# A nanobody against a bacterial DUF35 protein

A histidine stands out in this site, set beside a phenylalanine in a loop near a largely hydrophobic strand surface. The target was a bacterial DUF35 domain-containing protein, and the binder a nanobody. Every structure, gain and loss described here was a computational estimate, not a measurement.

Target sequence: MPTNRLLPTPDADSKPFWDGCREHKLLFQKCASCGHVRWPAGVICPQCHGRDAQWIEARGQGVVYSYAIYHQAFHPAFKDNLPYVVAVVELAEGPMLLGNIVDCPQHDLRCDMAVQAAWDDVTAQCSLPKFRPLGP

Starting nanobody: QVQLVESGGGLVQAGGSLRLSCAASGSTSLYPYEGWYRQAPGKQRELVAAIILGYLKDYADSVKGRFTLSRDNAKNTVYLQMNSLKPEDTAVYYCNVLSLTQYWGQGTQVTVSS

Predicted starting complex, target first:
Amino acid sequence: MPTNRLLPTPDADSKPFWDGCREHKLLFQKCASCGHVRWPAGVICPQCHGRDAQWIEARGQGVVYSYAIYHQAFHPAFKDNLPYVVAVVELAEGPMLLGNIVDCPQHDLRCDMAVQAAWDDVTAQCSLPKFRPLGP
Amino acid sequence: QVQLVESGGGLVQAGGSLRLSCAASGSTSLYPYEGWYRQAPGKQRELVAAIILGYLKDYADSVKGRFTLSRDNAKNTVYLQMNSLKPEDTAVYYCNVLSLTQYWGQGTQVTVSS
């Protein structure tokens, strides 16, 4: 029996990110003034306070900066996916993203391991970024 | 360690509005789970609204359409905008974040008079 999935609620600032996810692309804002690449999306660059940014497509590769393994559901929607791995992933372009690590035996998890984007197509209109070990 | 400071509670007439704030102090603003719970006298604490993985939102059925959860990442603060308040919303409201463990605020009283 399928579990009802929680869905993101895009706003004006985050809409391009979620539009990209539907196409299996990770899009981030890059400040036009200082080059800082950021997540989450926002009007003002946190580095230099500039207001001009362009959206760039990230390569989808990064490293695990930190992680935690949750053996109890922190929300009922996750009860069928335990243990659940949450990682902070540092993408090659700089942004850090919270993400579920999939396709990785628990024993192989480590900080600094290489990961790549993996897509969860929750609906025809919504895909969520997840991460898996970077394969050969 | 994470410290949570709630504010914005008070007394309001039915149909009125309040905005609760939960400011988190800690070394990170990336929490897998951030939420508001409430507990009325003699009742179990219940979930009101939550942000999961920084972008998924969930609301209790009793507050959908009336309460809105938002986050100010620069201030590391979660807001709960409560509109069209009813006497049944009277409770102590607690914020909660999950890091390695769960952290709870001390609670803020919301009282809705008829």
């Amino acid at each position: 029996m399928p579990t009802n999935r929680l869905l993101p609620t895009p706003d004006a600032d985050s809409k391009p990110f979620w539009d990209g996810c539907r196409e299996h692309k990770l899009l981030f804002q890059k400040c036009a003034s200082c080059g800082h690449v950021r997540w989450p999306a926002g009007v003002i660059c946190p580095q230099c306070h500039g207001r001009d940014a362009q959206w760039i497509e990230a390569r989808g590769q990064g490293v695990v900066y930190s992680y935690a393994i949750y053996h109890q559901a922190f929300h009922p929607a996750f009860k069928d996916n335990l243990p659940y791995v949450v990682a902070v992933v540092e993408l090659a372009e700089g942004p850090m993203l919270l993400g579920n690590i999939v396709d990785c035996p628990q024993h192989d998890l480590r900080c600094d391991m290489a990961v790549q984007a993996a897509w969860d197509d929750v609906t025809a209109q919504c895909s969520l970024p997840k991460f898996r070990p970077l394969g050969p | 360690q994470v410290q949570l400071v709630e504010s914005g509670g008070g007394l309001v007439q039915a149909g009125g509005s309040l905005r609760l704030s939960c400011a988190a102090s800690g070394s990170t603003s990336l929490y897998p789970y951030e939420g508001w719970y409430r507990q009325a006298p003699g009742k179990q604490r219940e979930l009101v609204a939550a942000i999961i993985l920084g972008y998924l939102k969930d609301y209790a059925d009793s507050v959908k359409g009336r309460f809105t959860l938002s986050r100010d990442n620069a201030k590391n603060t979660v807001y709960l905008q409560m509109n069209s308040l009813k006497p049944e919303d009277t409770a102590v409201y607690y914020c909660n974040v999950l890091s390695l463990t769960q952290y709870w605020g001390q609670g803020t009283q919301v009282t809705v008079s008829s």

Numbering runs sequentially along each chain, without an antibody scheme. All mutations were in the binder, and each step was compared with the baseline, the best design up to that point.

## The strand surface and its neighbours

On the matter of histidine in place of Leu53 and serine in place of Asp58, both in CDR2, predicted binding improved. Leu53 had rested on target Val86; histidine also reached target Leu98 and Gly99 and hydrogen-bonded to Tyr84, its flat, polar ring seemingly suited to both jobs. Ser58 preserved the aspartate's hydrogen bond to target His75. The pair became the baseline.

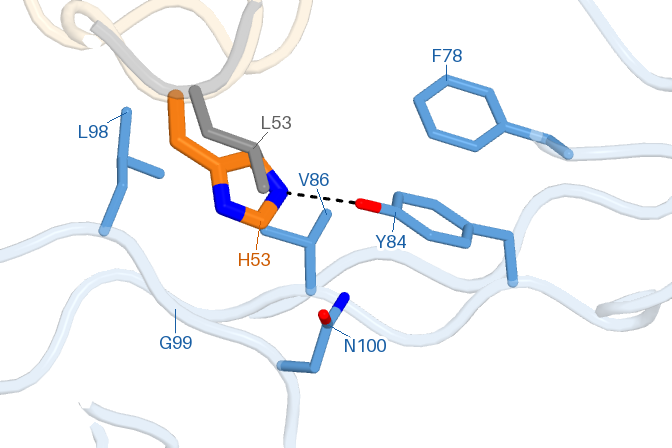
Histidine in place of Leu53 near target Tyr84, Val86 and Leu98, with the old side chain gray, the new orange and target residues blue. Dashes in these pictures mark polar contacts in a single prediction; only those that persist from model to model count as bonds in the text.

The model indicated that phenylalanine in place of Tyr31 (CDR1) and glycine in place of Leu98 (CDR3) greatly weakened the interface. No reliable pose emerged. Tyr31 had only grazed the target, whereas binder Leu98 had lain against target Tyr70 and Phe74, making that lost side chain the likelier cause.

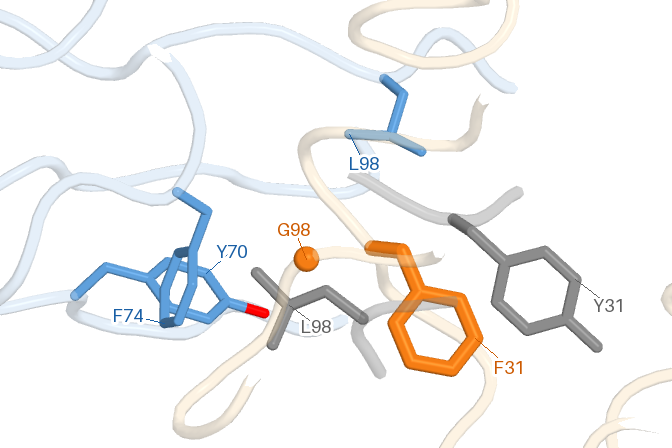
Glycine in place of Leu98 and phenylalanine in place of Tyr31, with target Tyr70, Phe74 and Leu98.

With asparagine in place of Ala50 and glutamate in place of His53, the predicted grip was far worse. Ala50 had brushed target His75; asparagine found no stable partner, and neighbouring contacts with His75 disappeared. Glu53 still bonded to target Tyr84 but left Val86, Leu98 and Gly99, suggesting that a charge suited this nonpolar patch poorly.

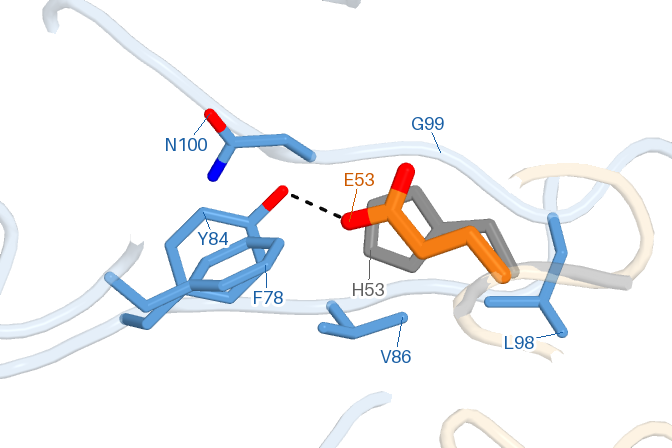
Glutamate in place of His53, with target Tyr84, Val86, Leu98 and Gly99.

In this model, phenylalanine in place of Pro32 and valine in place of His53 left the binder much poorer at binding. Phe32 kept proline's contact with target Val86 and exchanged Tyr70 for Phe78 and Tyr84. Valine, short and unable to form side-chain hydrogen bonds, touched only target Leu98.

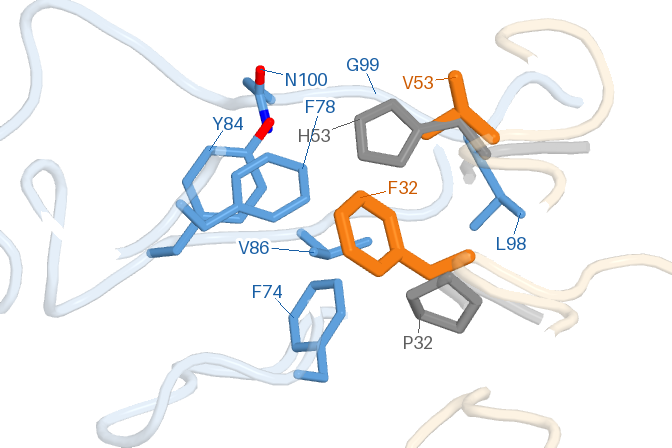
Phenylalanine in place of Pro32 and valine in place of His53, with target Phe78, Tyr84, Val86 and Leu98.

## Around target Tyr70

For glutamine in place of Lys57 and glycine in place of Leu100, predicted binding improved. Like the lysine, Gln57 merely skimmed target Leu6, Leu7 and Thr9. Leu100 had hardly met target Tyr70, but Gly100 took over the backbone hydrogen bond to it from binder Ser99, perhaps helped by glycine's flexibility. Both mutations joined the baseline.

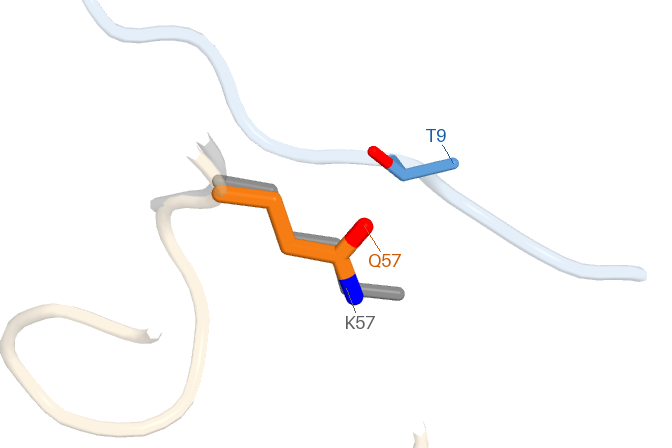
Glutamine in place of Lys57, with target Thr9.

The model judged proline in place of both Leu30 and Leu98 to weaken the interface severely. Leu30 had covered target Val88, Met96 and Leu98; Pro30 kept Val88 but shifted toward Tyr67, Ala68 and Val86, its backbone bonding to Tyr70. Pro98 lost target Phe74, as did binder Tyr37. The new contacts evidently did not compensate for those the longer, more flexible leucines had supported.

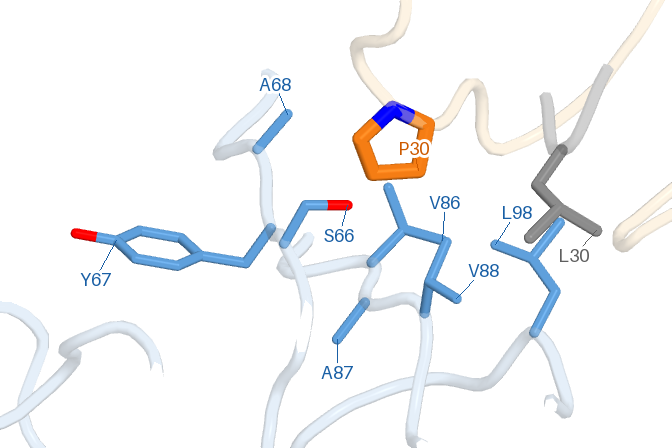
Proline in place of Leu30, with target Tyr67, Ala68, Val86 and Val88, the old binder laid onto the new pose.

## The aromatic and leucine contacts of CDR1 and CDR2

With glutamine in place of Ile52 and isoleucine in place of Tyr55, the binder was expected to grip far worse. Its placement became uncertain. Ile52 had nestled against target Leu6, His75 and Phe78, a mostly nonpolar setting for an amide. Tyr55 had met target Trp18 and bonded to the target's Leu98 backbone, which isoleucine's side chain could not do.

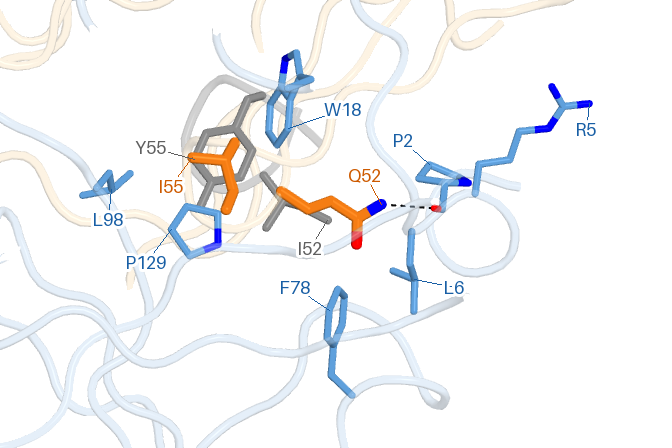
Isoleucine in place of Tyr55 and glutamine in place of Ile52, with target Leu6, Trp18, Phe78 and Leu98.

In the model, asparagine in place of Pro32 and lysine in place of Tyr33 appeared to make binding much worse. No dependable arrangement was found. Pro32 had touched target Val86, and Tyr33 target His75; polar, flexible replacements plausibly fitted less well than the rings.

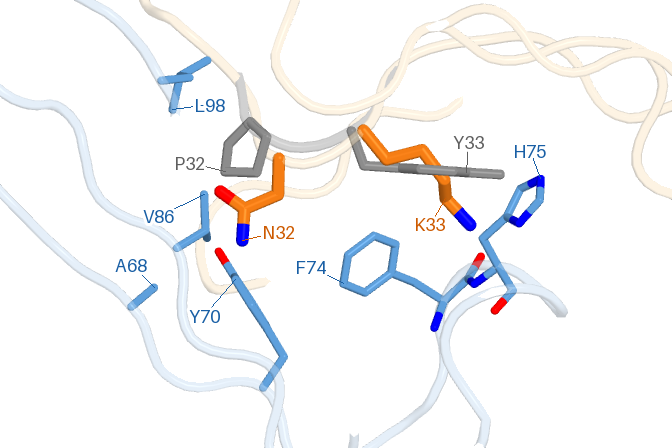
Asparagine in place of Pro32 and lysine in place of Tyr33, laid onto the earlier pose, with target His75 and Val86.

As for asparagine in place of Tyr55 and leucine in place of Ser58, predicted binding suffered badly. The pose was again unresolved. Asparagine lacked the ring that had lain on target Trp18, and leucine could not reproduce serine's hydrogen bond to target His75.

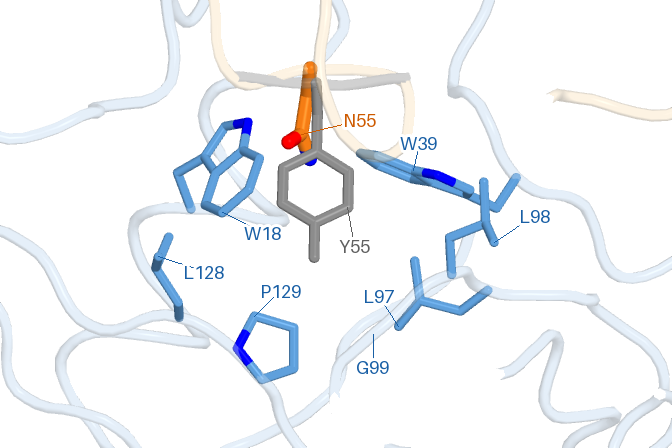
Asparagine in place of Tyr55, laid onto the earlier pose, with target Trp18 and Leu98.

The model had leucine in place of both His53 and Ser99 weakening the interface. Leu53 retained target Val86 and Leu98 but gave up Gly99 and the Tyr84 hydrogen bond, so hydrophobicity alone seemed insufficient there. Position 99 went from grazing target Tyr70 to having no lasting contact.

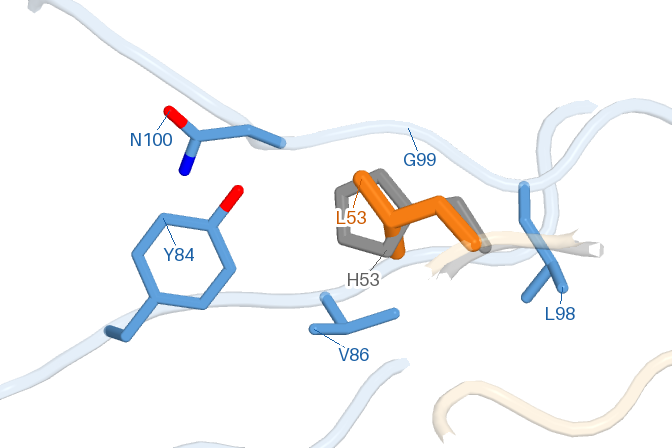
Leucine in place of His53, with target Tyr84, Val86, Leu98 and Gly99.

With phenylalanine in place of Tyr33 and arginine in place of Leu56, the computed grip was far poorer. The binder could not be placed reliably. Phenylalanine kept the ring that had met target His75 but lacked its hydroxyl. Arginine, probably the harsher change, put a charge where Leu56 had fitted among target Leu6, Leu7, Pro8 and Leu128.

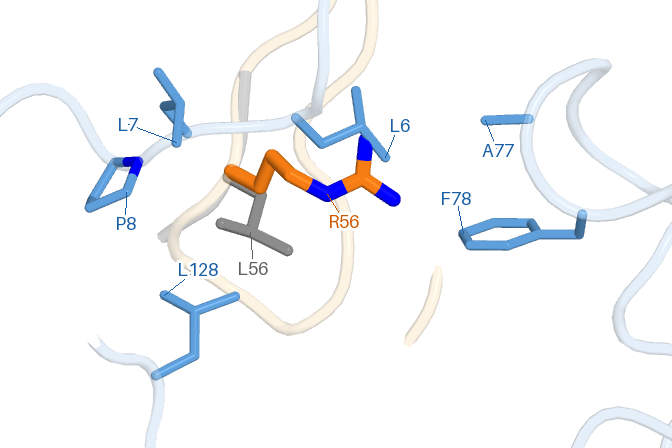
Arginine in place of Leu56, laid onto the earlier pose, with target Leu6, Leu7, Pro8 and Leu128.

## The His75 loop and adjoining strands

In this model, leucine in place of His53 and aspartate in place of Ser58 left binding worse. These were the starting residues. Asp58 still bonded to target His75 and added contact with Leu6, but Leu53 held only target Val86, and binder Tyr37 and Tyr55 lost their hydrogen bonds to the target backbone. The comparison again pointed toward histidine, without isolating it.

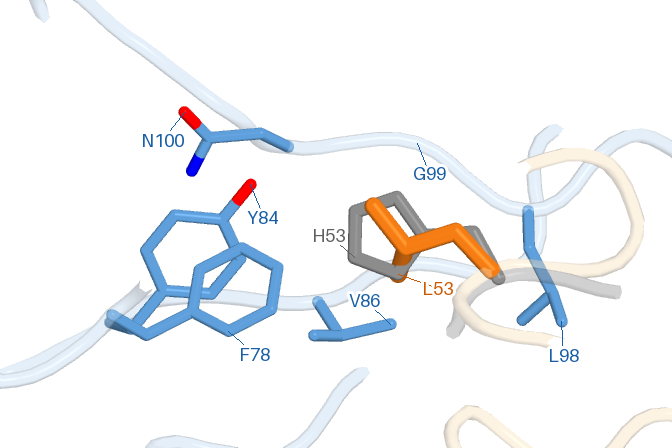
Leucine in place of His53, with target Tyr84, Val86 and Leu98.

On the matter of isoleucine in place of Tyr33 and asparagine in place of Ser58, predicted binding fell sharply. No trustworthy pose remained. Both original residues had engaged target His75, and since asparagine can still form hydrogen bonds, the missing aromatic ring may have mattered more.

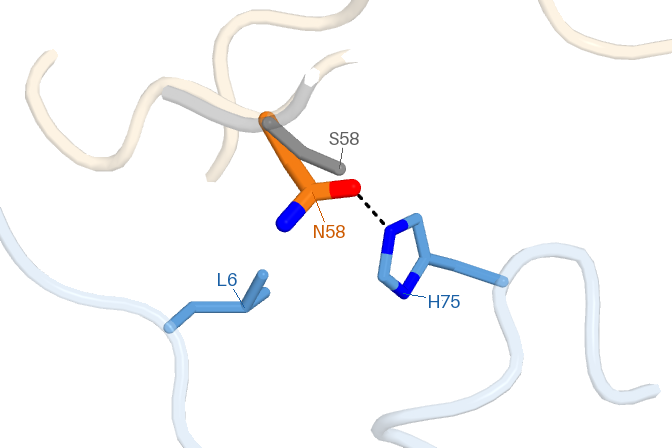
Asparagine in place of Ser58, with target Leu6 and His75.

The model indicated that histidine in place of both Tyr31 and Tyr33 weakened the interface. Position 31 remained peripheral. The smaller ring at 33 moved from target His75 to Phe74, packing there and bonding to its backbone. Meanwhile binder Tyr37 lost its bond to that backbone and His53 its bond to target Tyr84, which may have outweighed the gain.

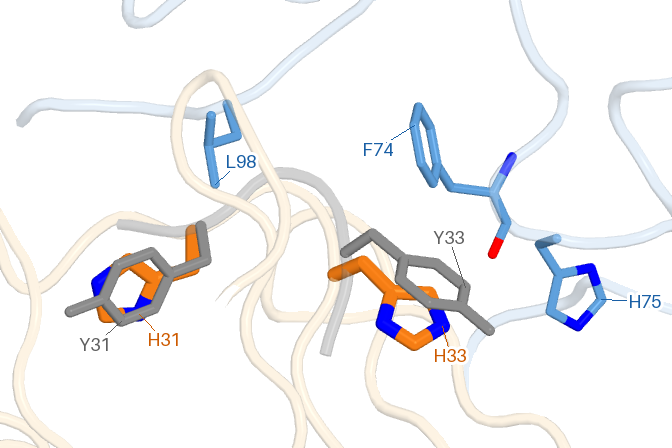
Histidine in place of Tyr31 and Tyr33, with target Phe74, His75 and Leu98.

With threonine in place of Pro32 and leucine in place of Ser99, the predicted grip was better. Thr32 kept target Val86, added packing on Tyr70 and Phe78, and hydrogen-bonded to Tyr70. Leu99, like serine, only brushed Tyr70, so threonine's small, partly polar side chain was the likelier contributor. Both mutations were kept.

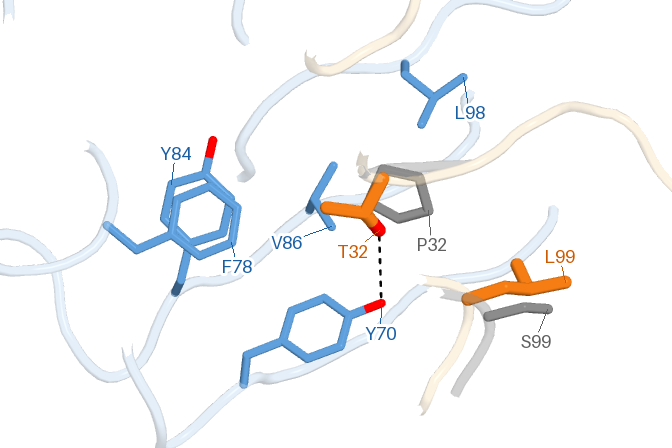
Threonine in place of Pro32 and leucine in place of Ser99, with target Tyr70, Phe78 and Val86.

## The whole interface

The best design combined Thr32, His53, Gln57, Ser58, Leu99 and Gly100. It was predicted to bind far better than the start, with a confidently modelled interface.

Final nanobody: QVQLVESGGGLVQAGGSLRLSCAASGSTSLYTYEGWYRQAPGKQRELVAAIIHGYLQSYADSVKGRFTLSRDNAKNTVYLQMNSLKPEDTAVYYCNVLLGTQYWGQGTQVTVSS

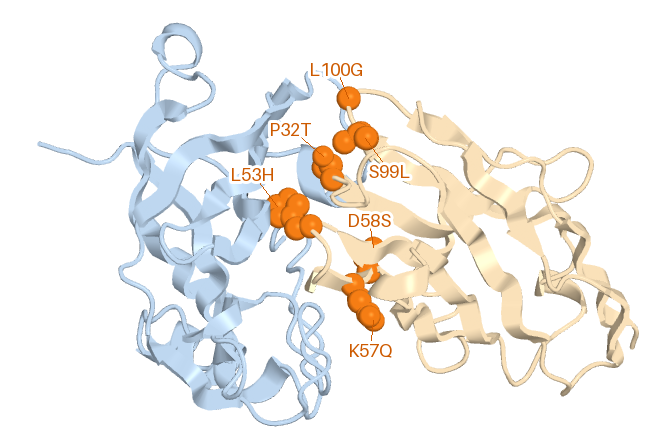
The final complex, target pale blue and binder pale orange, with side chains that differ from the start as orange spheres.

Because mutations came in pairs, individual preferences remain inferences. The predictions favor a hydrophobic framework of contacts: binder Leu30 on the target's strands, Ile52 and Leu56 against its N-terminal loop, and Leu98 on its Tyr70, Phe74 and Phe78. They favor binder tyrosines at 33, beside target His75, and at 55, beside target Trp18.

Among these, they favor compact hydrogen-bonding partners: binder His53 for target Tyr84, Ser58 for His75, and Thr32 and the Gly100 backbone for Tyr70. They argue against charges on the nonpolar patches, glycine or proline at the packing leucines, and replacing either of those tyrosines.